A Nanobody Against a SnoaL-like Domain-Containing Protein from Hyphomicrobiales: Variants at the Interface

Target, numbered from 1 along the chain shown: MSGLLRSRDPSIVDELWSDGFRLVGSEVGEMATSREQLVALFRKLFTRTVRYAFDFPIVEVDVDGNVAWLFAEGALLADDGEKSERLPYRLTAVFTFADERWRWRLFSGAEPAPSLEAP
Starting nanobody, also numbered sequentially rather than by an antibody scheme: QVQLVESGGGLVQAGGSLRLSCAASGSIRNVIFMGWYRQAPGKQRELVAAITRLDNTNYADSVKGRFTISRDNAKNTVYLQMNSLKPGDTAVYYCNLFQLEQLAGDQYWGQGTQVTVSS

Modelled complex:
């Protein structure tokens, strides 16, 4: 499971997808609101030469009834086989409890913009 | 592969106390939260109490002020202290663990422990 993104395993779609799920990525136009769109998104991502993984040392989470939400802050790791780069990354996620299990409801990822500095 | 072992259930008179324990073992990684759920005959499984990795707690309204969830991170163990027990607390109590690694959400359930409160 933890290697699905880095190994480019298309079964990551089945890990994320259930009816009502939405992914909003950090790149322009990167969104999936159907299973087919999620498949297409990961198919495109897996054709890149770069392999991705996440490193989230900071995770704040809360649970209320059948809803859980989290805020994760850390890095997107990008590895092209020669070097690895850490890109700042924030994830907001929502999960709902249904049918005796927690399911992804929202993946919202963002790269923080650089701060403006006075000259 | 995470195993959850519950203990501490039993028969108790109304007004009494019980302490449930749930020990987690195996491939424990990025635990998001642990919690206790219960299921009475003819009813759906409901959240009783949850505790997050940051020690935020949430309780069902029916148990607030009477039940306390806590954890021991060194032992990957969560506890439910149940005071002022009522016949309506009679149910099978299940431990739940939710962990998240590289977008894979793994969730595990114990086998359940019976709590019976006699009037």
């Amino acid at each position: 499971m933890s290697g699905l993104l880095r190994s480019r395993d298309p079964s990551i779609v089945d890990e994320l997808w259930s009816d009502g799920f939405r992914l909003v990525g950090s790149e322009v136009g990167e969104m999936a609101t159907s299973r087919e769109q999620l498949v297409a998104l990961f198919r495109k991502l897996f054709t890149r030469t770069v392999r991705y993984a996440f490193d989230f040392p900071i995770v704040e989470v809360d649970v209320d009834g059948n809803v859980a939400w989290l805020f994760a802050e850390g890095a997107l790791l990008a590895d092209d086989g020669e070097k690895s780069e850490r890109l700042p990354y924030r994830l907001t996620a929502v999960f709902t409890f249904a049918d005796e299990r927690w399911r992804w409801r929202l993946f919202s990822g963002a790269e923080p913009a650089p701060s403006l500095e006075a000259p | 592969q995470v195993q959850l072992v519950e203990s501490g259930g039993g028969l108790v008179q109304a007004g009494g106390s019980l302490r449930l324990s749930c020990a987690a073992s195996g491939s424990i990684r990025n635990v998001i939260f642990m919690g206790w759920y219960r299921q009475a005959p003819g009813k759906q499984r409901e959240l009783v109490a949850a505790i997050t990795r940051l020690d935020n707690t949430n309780y069902a309204d029916s148990v607030k002020g009477r039940f306390t969830i806590s954890r021991d991170n060194a032992k990957n163990t969560v506890y439910l202290q149940m005071n002022s027990l009522k016949p309506g607390d009679t149910a099978v109590y299940y431990c739940n663990l939710f962990q998240l690694e590289q977008l894979a959400g793994d969730q595990y359930w114990g086998q359940g422990t019976q709590v019976t409160v006699s009037s």

Every structure and every change in binding described here was computed, not measured.

1. The first variant carried E101D, in CDR3. Glu101 of the starting design touched the target's Ser2. The variant was predicted to bind about as well as its parent, so the working design stayed as it was. Asp101 made no steady contact with the target. Its side chain is shorter, with the same charge, and probably fell short of Ser2, a loss that seems to have mattered little.

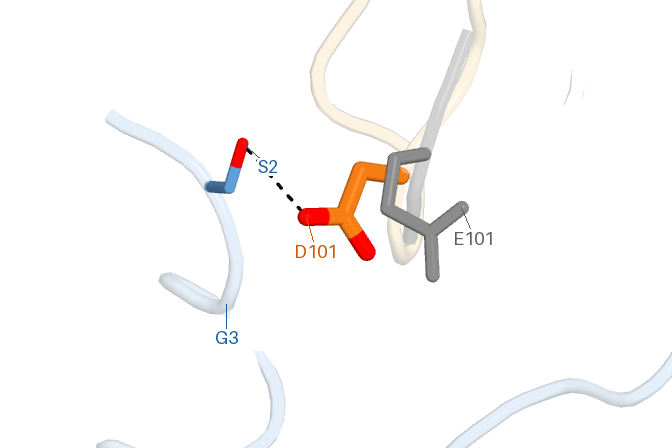
Close-up of E101D with the target's Ser2 and Gly3; the old side chain is gray, the new one orange and the target's residues blue. These views use one predicted model apiece and draw its polar contacts as dashes; the discussion ignores those that don't recur across predictions.

2. Two mutations came together: I32F in CDR1 and L100Y in CDR3. Ile32 had packed against the target's Val61, and Leu100 against its Trp104. This variant was expected to be a weaker binder and was set aside. Phe32 kept Val61 and added Leu70, while Tyr100 touched Phe56 as well as Trp104. However, the backbone hydrogen bond from the binder's Leu103 to Trp104 was lost. The bulkier rings may have disturbed the loop around them, though the pair cannot be separated.

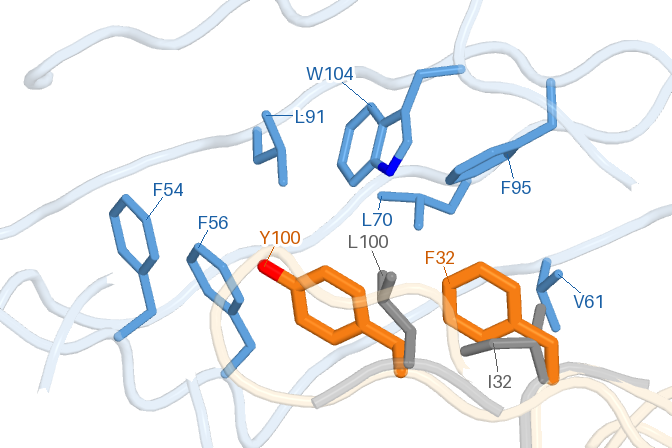
Close-up of I32F and L100Y, with the target's Val61, Leu70, Phe56 and Trp104 among the residues drawn.

3. Next came E101R and L103F, both in CDR3. Glu101 touched Ser2; Leu103 sat among the target's Phe54, Trp104 and Phe107 and made a backbone hydrogen bond to Trp104. The variant scored below the working design, which was kept. Arg101 still met Ser2. Phe103 reached more nonpolar residues, including Leu5, Ile12, Leu16 and Phe42, but lost Trp104 and its hydrogen bond. Gly105 of the binder also lost its backbone hydrogen bond to Glu15. The larger ring probably suited the pocket only at the loop's expense.

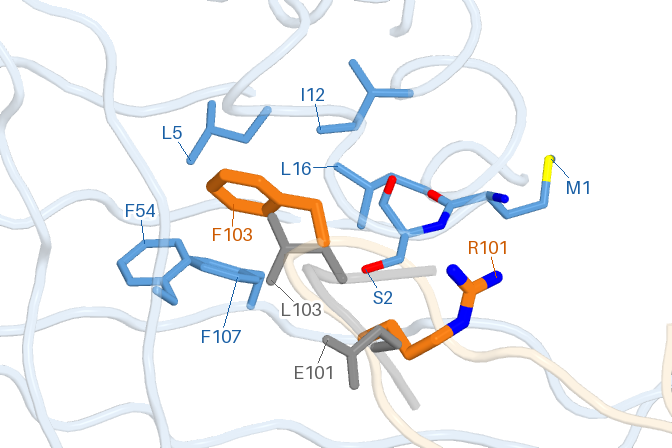
Close-up of E101R and L103F, with the target's Ser2, Leu5, Ile12, Leu16, Phe54 and Phe107 among the residues drawn.

4. The fourth variant combined A50D in CDR2 with Q102R in CDR3. Ala50 packed against the target's Val63. Gln102 touched Ser2, Ala53 and Phe54, and its side chain hydrogen-bonded to the backbone of Phe54. The combination was predicted to impair binding and was not carried forward. Its modelled position was too uncertain for new contacts to be read. A charged Asp50 beside nonpolar Val63 is one plausible problem, but the contacts cannot confirm it.

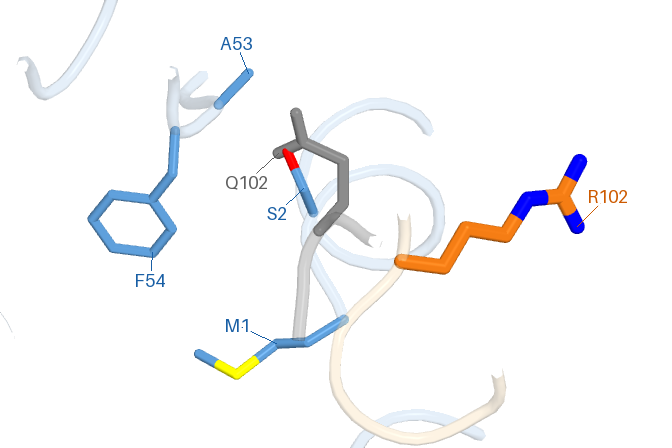
Close-up of Q102R with the target's Met1, Ser2, Ala53 and Phe54.

5. I32L and Q102D were then introduced together, replacing the same Ile32, against Val61, and the same Gln102, near Ser2, Ala53 and Phe54. The variant was predicted to improve binding and became the working design. Leu32 still packed against Val61. Asp102 touched Gly3, and its side chain hydrogen-bonded to the backbone of the target's Arg6 and Phe54. A short, polar side chain may suit the backbone groups there, but neither mutation was tested alone.

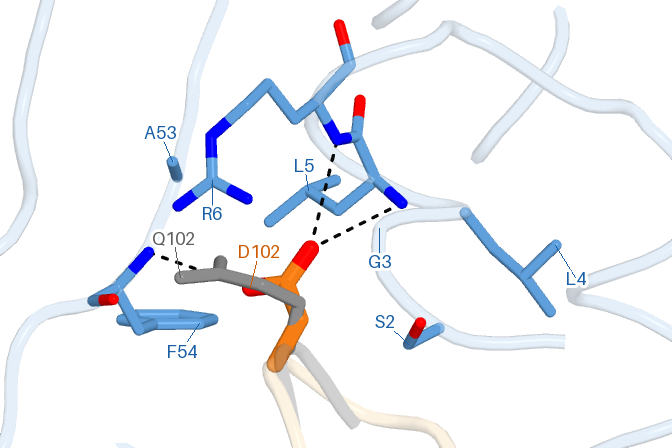
Close-up of Q102D, with the target's Gly3, Arg6 and Phe54 among the residues drawn.

6. L100V and L103V trimmed two CDR3 leucines. In the working design, Leu100 packed against the target's Phe95, and Leu103 against Ile12, Phe54, Trp104 and Phe107, with its backbone hydrogen bond to Trp104. The variant was expected to be a much weaker binder, and the leucines were retained. Val100 made only glancing contact with Phe95 and Trp104. Val103 kept the hydrogen bond and gained Leu16 but no longer packed against Trp104. The smaller side chains probably filled the nonpolar surface less well.

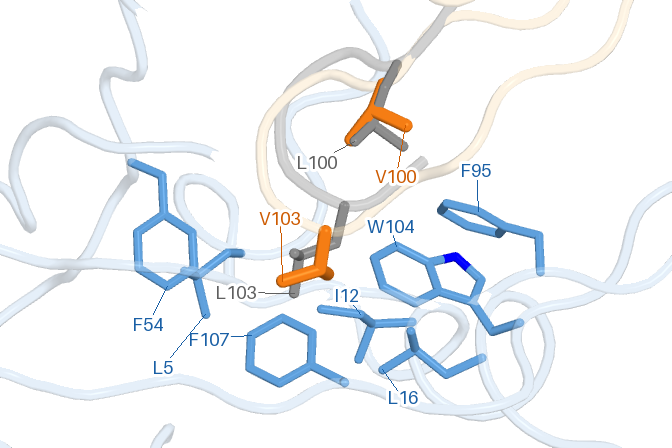
Close-up of L100V and L103V, with the target's Ile12, Leu16, Phe54, Phe95, Trp104 and Phe107 among the residues drawn.

7. A single mutation followed, L54N in CDR2. Leu54 had packed against the target's Glu60. The variant scored above its parent and became the working design. Asn54 kept Glu60, and its side chain hydrogen-bonded to the backbone of Val59 and Val61. The side chains of Thr52 and Asn56 in the binder gained hydrogen bonds to the backbone of Val61 too. With no second mutation to share the credit, the predicted gain belongs to Asn54, whose polar side chain likely suits this strand better than leucine.

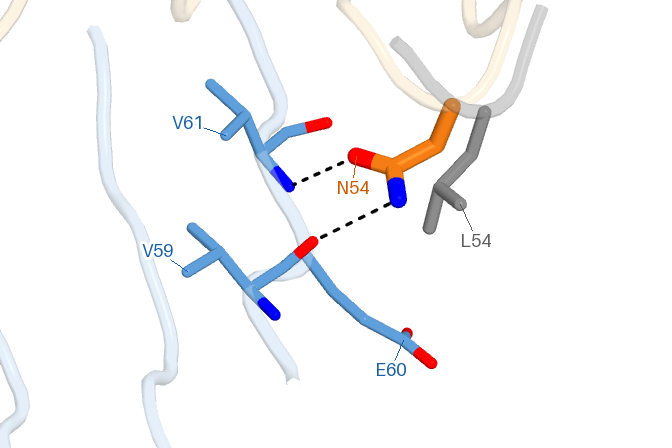
Close-up of L54N with the target's Val59, Glu60 and Val61.

8. N54Y was paired with N58M, also in CDR2. Asn54 made the contacts just described; Asn58 packed against the target's Val63 and Asp64, and its side chain hydrogen-bonded to Asp64 and to the backbone of Gly65. Binding was predicted to be severely impaired, so both asparagines stayed. Tyr54 kept the hydrogen bond to Val59 but not the one to Val61. Met58 touched Val63, Asp64 and Gly65 without any hydrogen bond, as expected of a nonpolar side chain. The salt bridge between the binder's Arg45 and the target's Glu100 also disappeared.

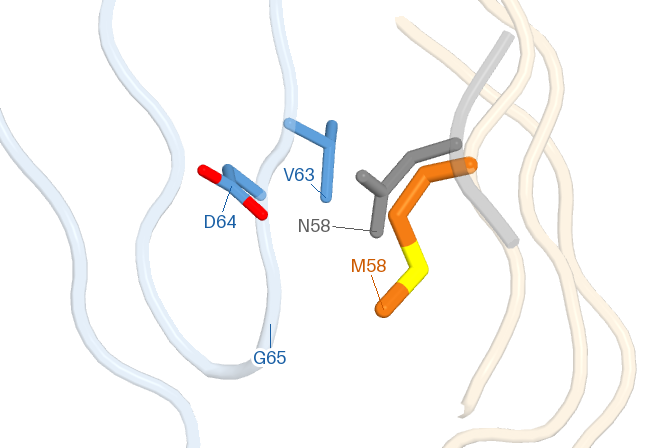
Close-up of N58M with the target's Val63, Asp64 and Gly65.

9. D102M and Q107I both fell in CDR3. Asp102 now only grazed the target's N-terminal segment, Ala53 and Phe54. Gln107 packed against Arg101 and Trp102, its side chain hydrogen-bonded to the backbone of Trp102. The pair scored far below the working design and was dropped. Met102 touched Gly3, and Ile107 touched Phe97, Arg101 and Trp102. Ile107 could not replace the lost hydrogen bond, which probably contributed to the predicted drop.

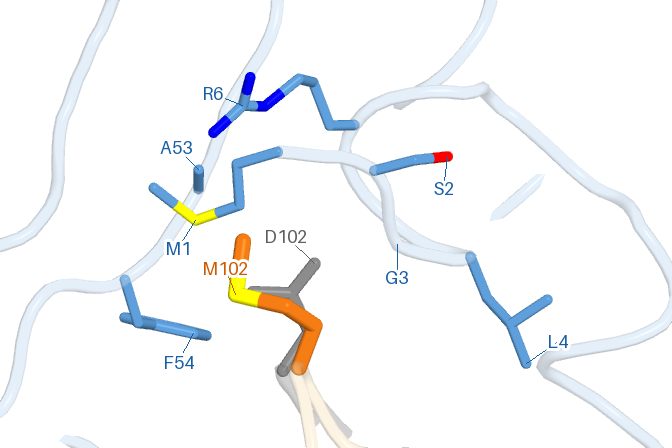
Close-up of D102M, with the target's Gly3, Arg6, Ala53 and Phe54 among the residues drawn.

10. N54Y returned, this time with E101K. Asn54 was bonded to the backbone of Val59 and Val61, and Glu101 touched Ser2. The variant was expected to be a far weaker binder; the working design was unchanged. Tyr54 again kept the hydrogen bond to Val59 and lost that to Val61, while Lys101 merely brushed Met1. The hydrogen bond from Thr52 to Val61 was lost as well. Tyr54 may be too bulky for this site, though it was never tested alone.

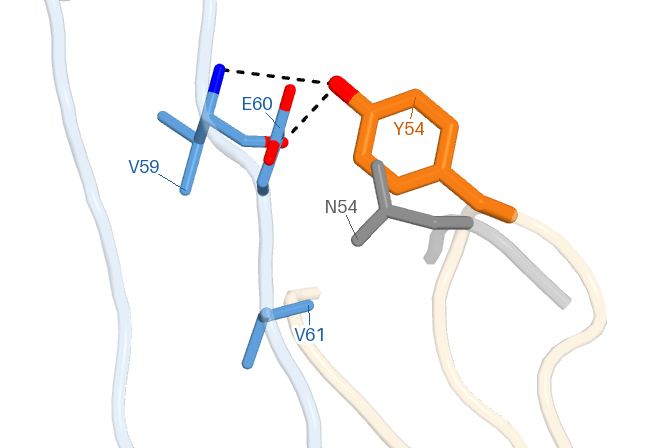
Close-up of N54Y with the target's Val59, Glu60 and Val61.

11. N54T was combined with A104G in CDR3. Asn54 held the backbone of Val59 and Val61; Ala104 packed against the target's Met1 and Glu15. This variant was predicted to impair binding and went no further. Thr54 made no steady contact, and the hydrogen bonds from Thr52 and Asn56 to Val61 went too. Gly104 only skimmed Met1 and Glu15. Both replacements are smaller, and probably left these surfaces poorly covered.

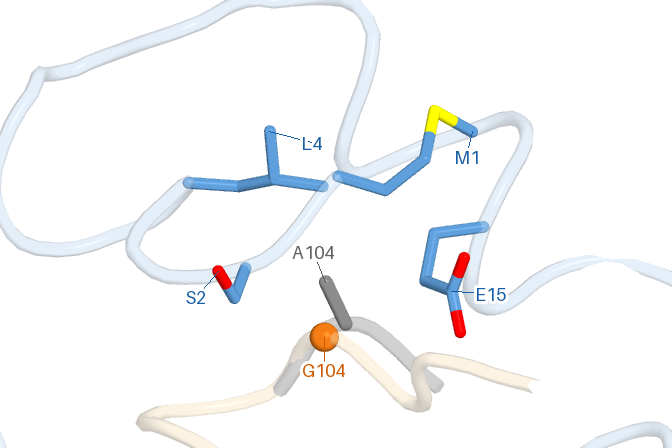
Close-up of A104G with the target's Met1, Ser2, Leu4 and Glu15.

12. A50L in CDR2 accompanied F98L in CDR3. Ala50 packed against Val63, and Phe98 against the target's Phe95 and Trp102. The result scored below the working design, which stood. Leu50 kept Val63 and added Trp102, but Leu98 only grazed Trp102 and lost Phe95. Elsewhere, the salt bridge from Arg45 to Glu100 was lost. Losing an aromatic ring between aromatic neighbors is a likely cost, although Leu50 may have contributed.

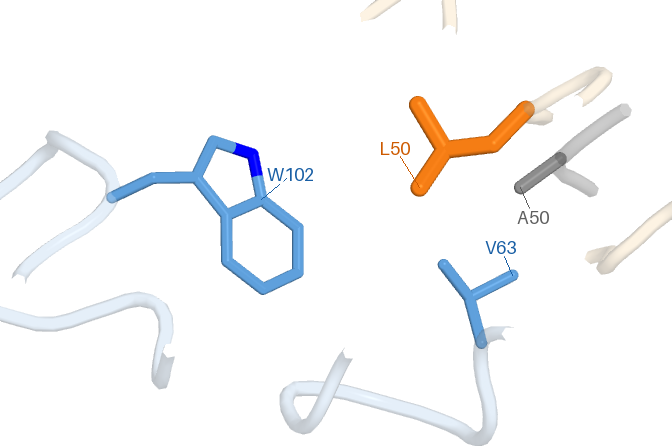
Close-up of A50L with the target's Val63 and Trp102.

13. D102S and L103V were adjacent in CDR3. Asp102 made only grazing contacts. Leu103 packed against Ile12, Leu16, Phe54, Trp104 and Phe107, with its backbone hydrogen bond to Trp104. The variant was expected to be a weaker binder and was rejected. Ser102 brushed Met1 and Leu4; Val103 packed only against Leu4 and lost the hydrogen bond. Valine's smaller size may have loosened its hold on the pocket, but Val103 had kept more of these contacts in variant 6, so size alone does not explain the shift.

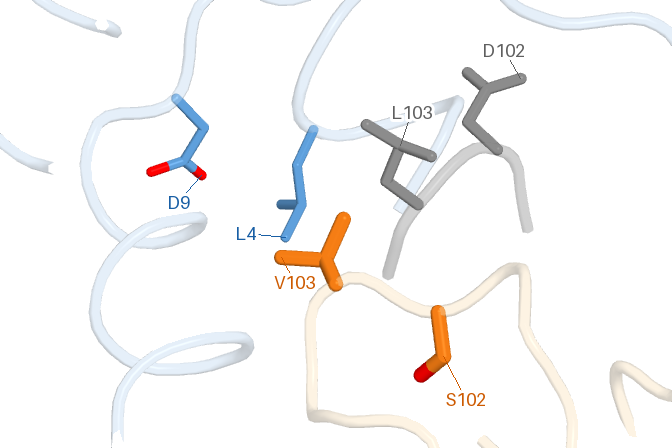
Close-up of D102S and L103V with the target's Leu4 and Asp9, the old binder laid onto the new pose.

14. L32P in CDR1 was joined by N58T in CDR2. Leu32 packed against the target's Val61 and Leu70; Asn58 held Asp64 and the backbone of Gly65 and packed against Val63. A large loss of binding was predicted, and neither mutation was adopted. Pro32 touched Val59 and Val61 but not Leu70. Thr58 kept Val63 and the Gly65 hydrogen bond but lost Asp64. The binder's Phe33 and Ala50 both let go of Val63, perhaps because proline's rigidity altered the loop.

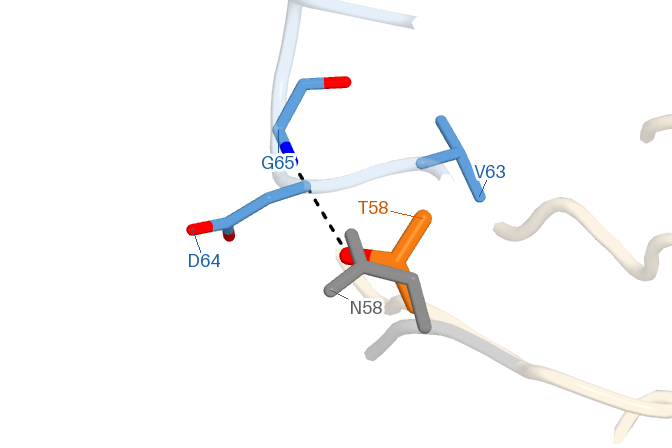
Close-up of N58T with the target's Val63, Asp64 and Gly65.

15. F98Y and L100Q changed two CDR3 residues facing the target's aromatic surface. Phe98 packed against Phe95 and Trp102, and Leu100 against Phe95 and Trp104. The variant scored below its parent, which remained in place. Tyr98 preserved both of its predecessor's contacts. Gln100, by contrast, only grazed Leu70, Phe95 and Trp104. A polar side chain probably suits this nonpolar patch poorly, though the effect of Tyr98 was not isolated.

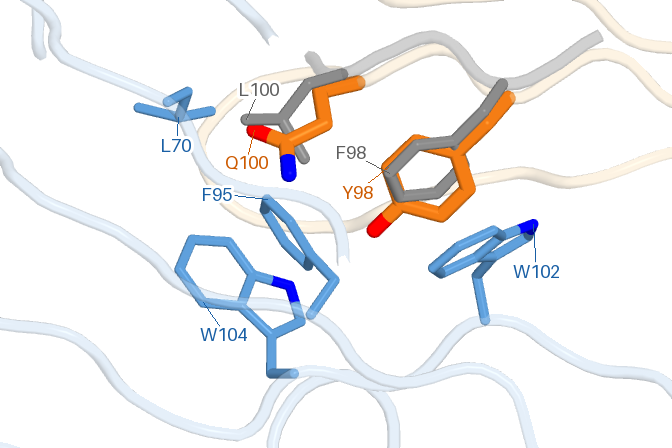
Close-up of F98Y and L100Q with the target's Leu70, Phe95, Trp102 and Trp104.

16. L32V and T52I changed CDR1 and CDR2. Leu32 packed against Val61 and Leu70. Thr52 touched Val61 and Asp62, and its side chain hydrogen-bonded to the backbone of Val61. Predicted binding fell sharply, and the working design was kept. Val32 retained Val61 but lost Leu70. Ile52 touched Val61, Asp62 and Val63 without the hydrogen bond, which its nonpolar side chain cannot form; that is a likely part of the cost.

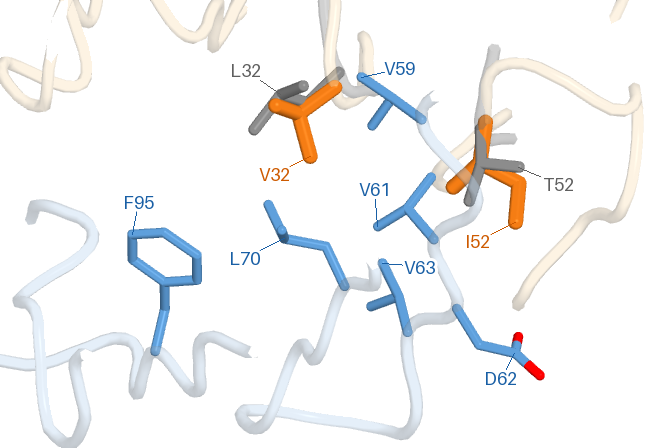
Close-up of L32V and T52I, with the target's Val61, Asp62, Val63 and Leu70 among the residues drawn.

17. N54D was tried with L103I. Asn54 bonded to the backbone of Val59 and Val61 beside Glu60; Leu103 filled the pocket of Ile12, Leu16, Phe54, Trp104 and Phe107. This variant was expected to be a much weaker binder and was discarded. Asp54 only grazed the strand. Ile103 kept Ile12, Phe54 and Phe107 but lost Trp104 and the backbone hydrogen bond to it. Repulsion between Asp54 and the target's Glu60, both negatively charged, may have added to the loss.

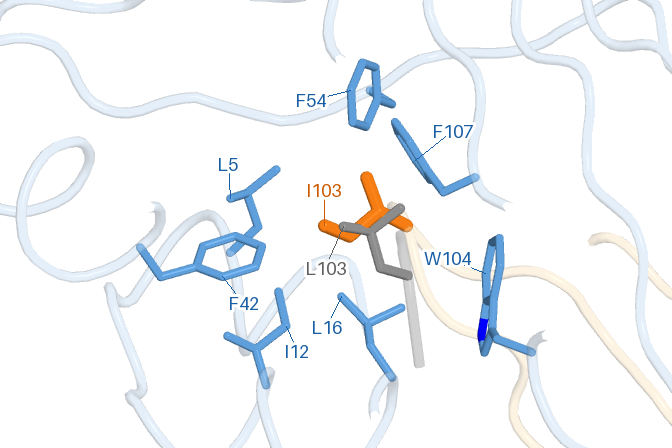
Close-up of L103I, with the target's Ile12, Leu16, Phe54, Trp104 and Phe107 among the residues drawn.

18. A104V and Q107N were both in CDR3. Ala104 packed against Met1 and Glu15; Gln107 packed against Arg101 and Trp102 and hydrogen-bonded to the backbone of Trp102. The variant was predicted to improve binding and became the working design. Val104 exchanged Met1 for Leu4 and kept Glu15, while Asn107 reproduced all of glutamine's contacts. The larger nonpolar Val104 may pack better against Leu4, but the contacts do not settle which mutation helped.

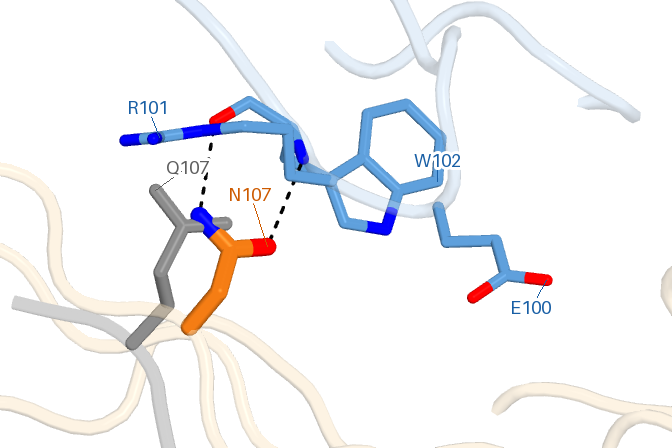
Close-up of Q107N with the target's Glu100, Arg101 and Trp102.

19. The last variant joined T52Y to N107L. Thr52 hydrogen-bonded to the backbone of Val61, and Asn107 to that of Trp102. The pair scored far below the working design and was not accepted. No trustworthy placement emerged, so its new contacts cannot be described. Leu107 could not have supplied the hydrogen bond made by Asn107, which may be part of the reason.

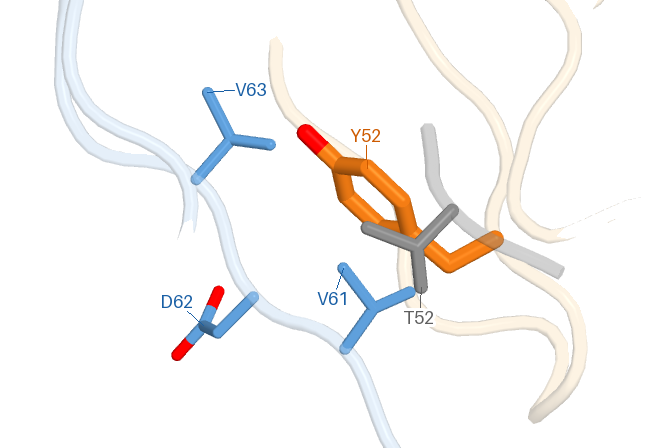
Close-up of T52Y with the target's Val61, Asp62 and Val63.

The best design overall was therefore variant 18, which carries I32L, L54N, Q102D, A104V and Q107N. It was predicted to bind far better than the starting nanobody.

Final design: QVQLVESGGGLVQAGGSLRLSCAASGSIRNVLFMGWYRQAPGKQRELVAAITRNDNTNYADSVKGRFTISRDNAKNTVYLQMNSLKPGDTAVYYCNLFQLEDLVGDNYWGQGTQVTVSS

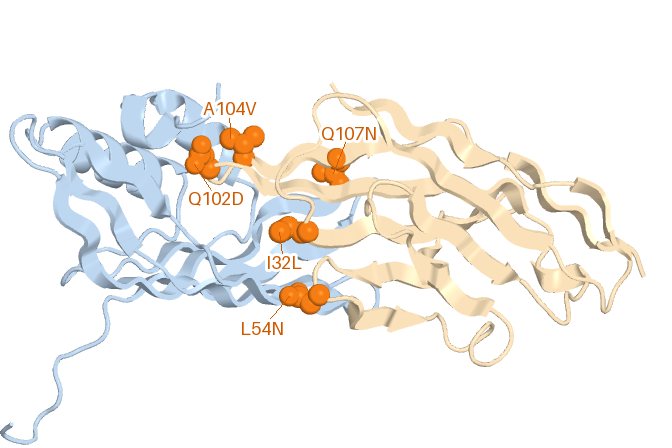
The whole final complex, with the target pale blue, the binder pale orange, and the side chains that differ from the start as orange spheres.

What this target wants from a binder, so far as the predictions show, is polar side chains along its strand backbone and nonpolar ones in its greasy pocket. In CDR2, they favor Asn54 most clearly, since L54N was tested alone; Tyr, Thr and Asp there all appeared in weaker-scoring pairs. Thr52 and Asn58 also seem worth keeping for their hydrogen bonds, and Ala50 for its small, uncharged fit against Val63. At position 107, Asn or Gln can bond to the backbone of Trp102, whereas Ile and Leu cannot.

In CDR3, the predictions favor leucine at 103: Phe, Val and Ile each came with a lower score. Leu100 likewise seems better than Tyr, Val or Gln against Phe95 and Trp104, and an aromatic residue at 98 keeps contacts that leucine lost. In CDR1, Leu32 suits Val61, Leu70 and Phe95 better than the Phe, Pro or Val variants suggest they would. Asp102 and Val104 arrived in improved pairs, so their own shares remain uncertain. Position 101 looks tolerant of Asp. Phe33, Arg45 and Trp109 also contact the target but were never varied.

The main things to avoid are nonpolar replacements where a side chain bonds to the target's backbone, polar or undersized ones in the pocket, and added negative charge near Glu60. Most of these lessons rest on paired mutations, so single changes would be the natural next test.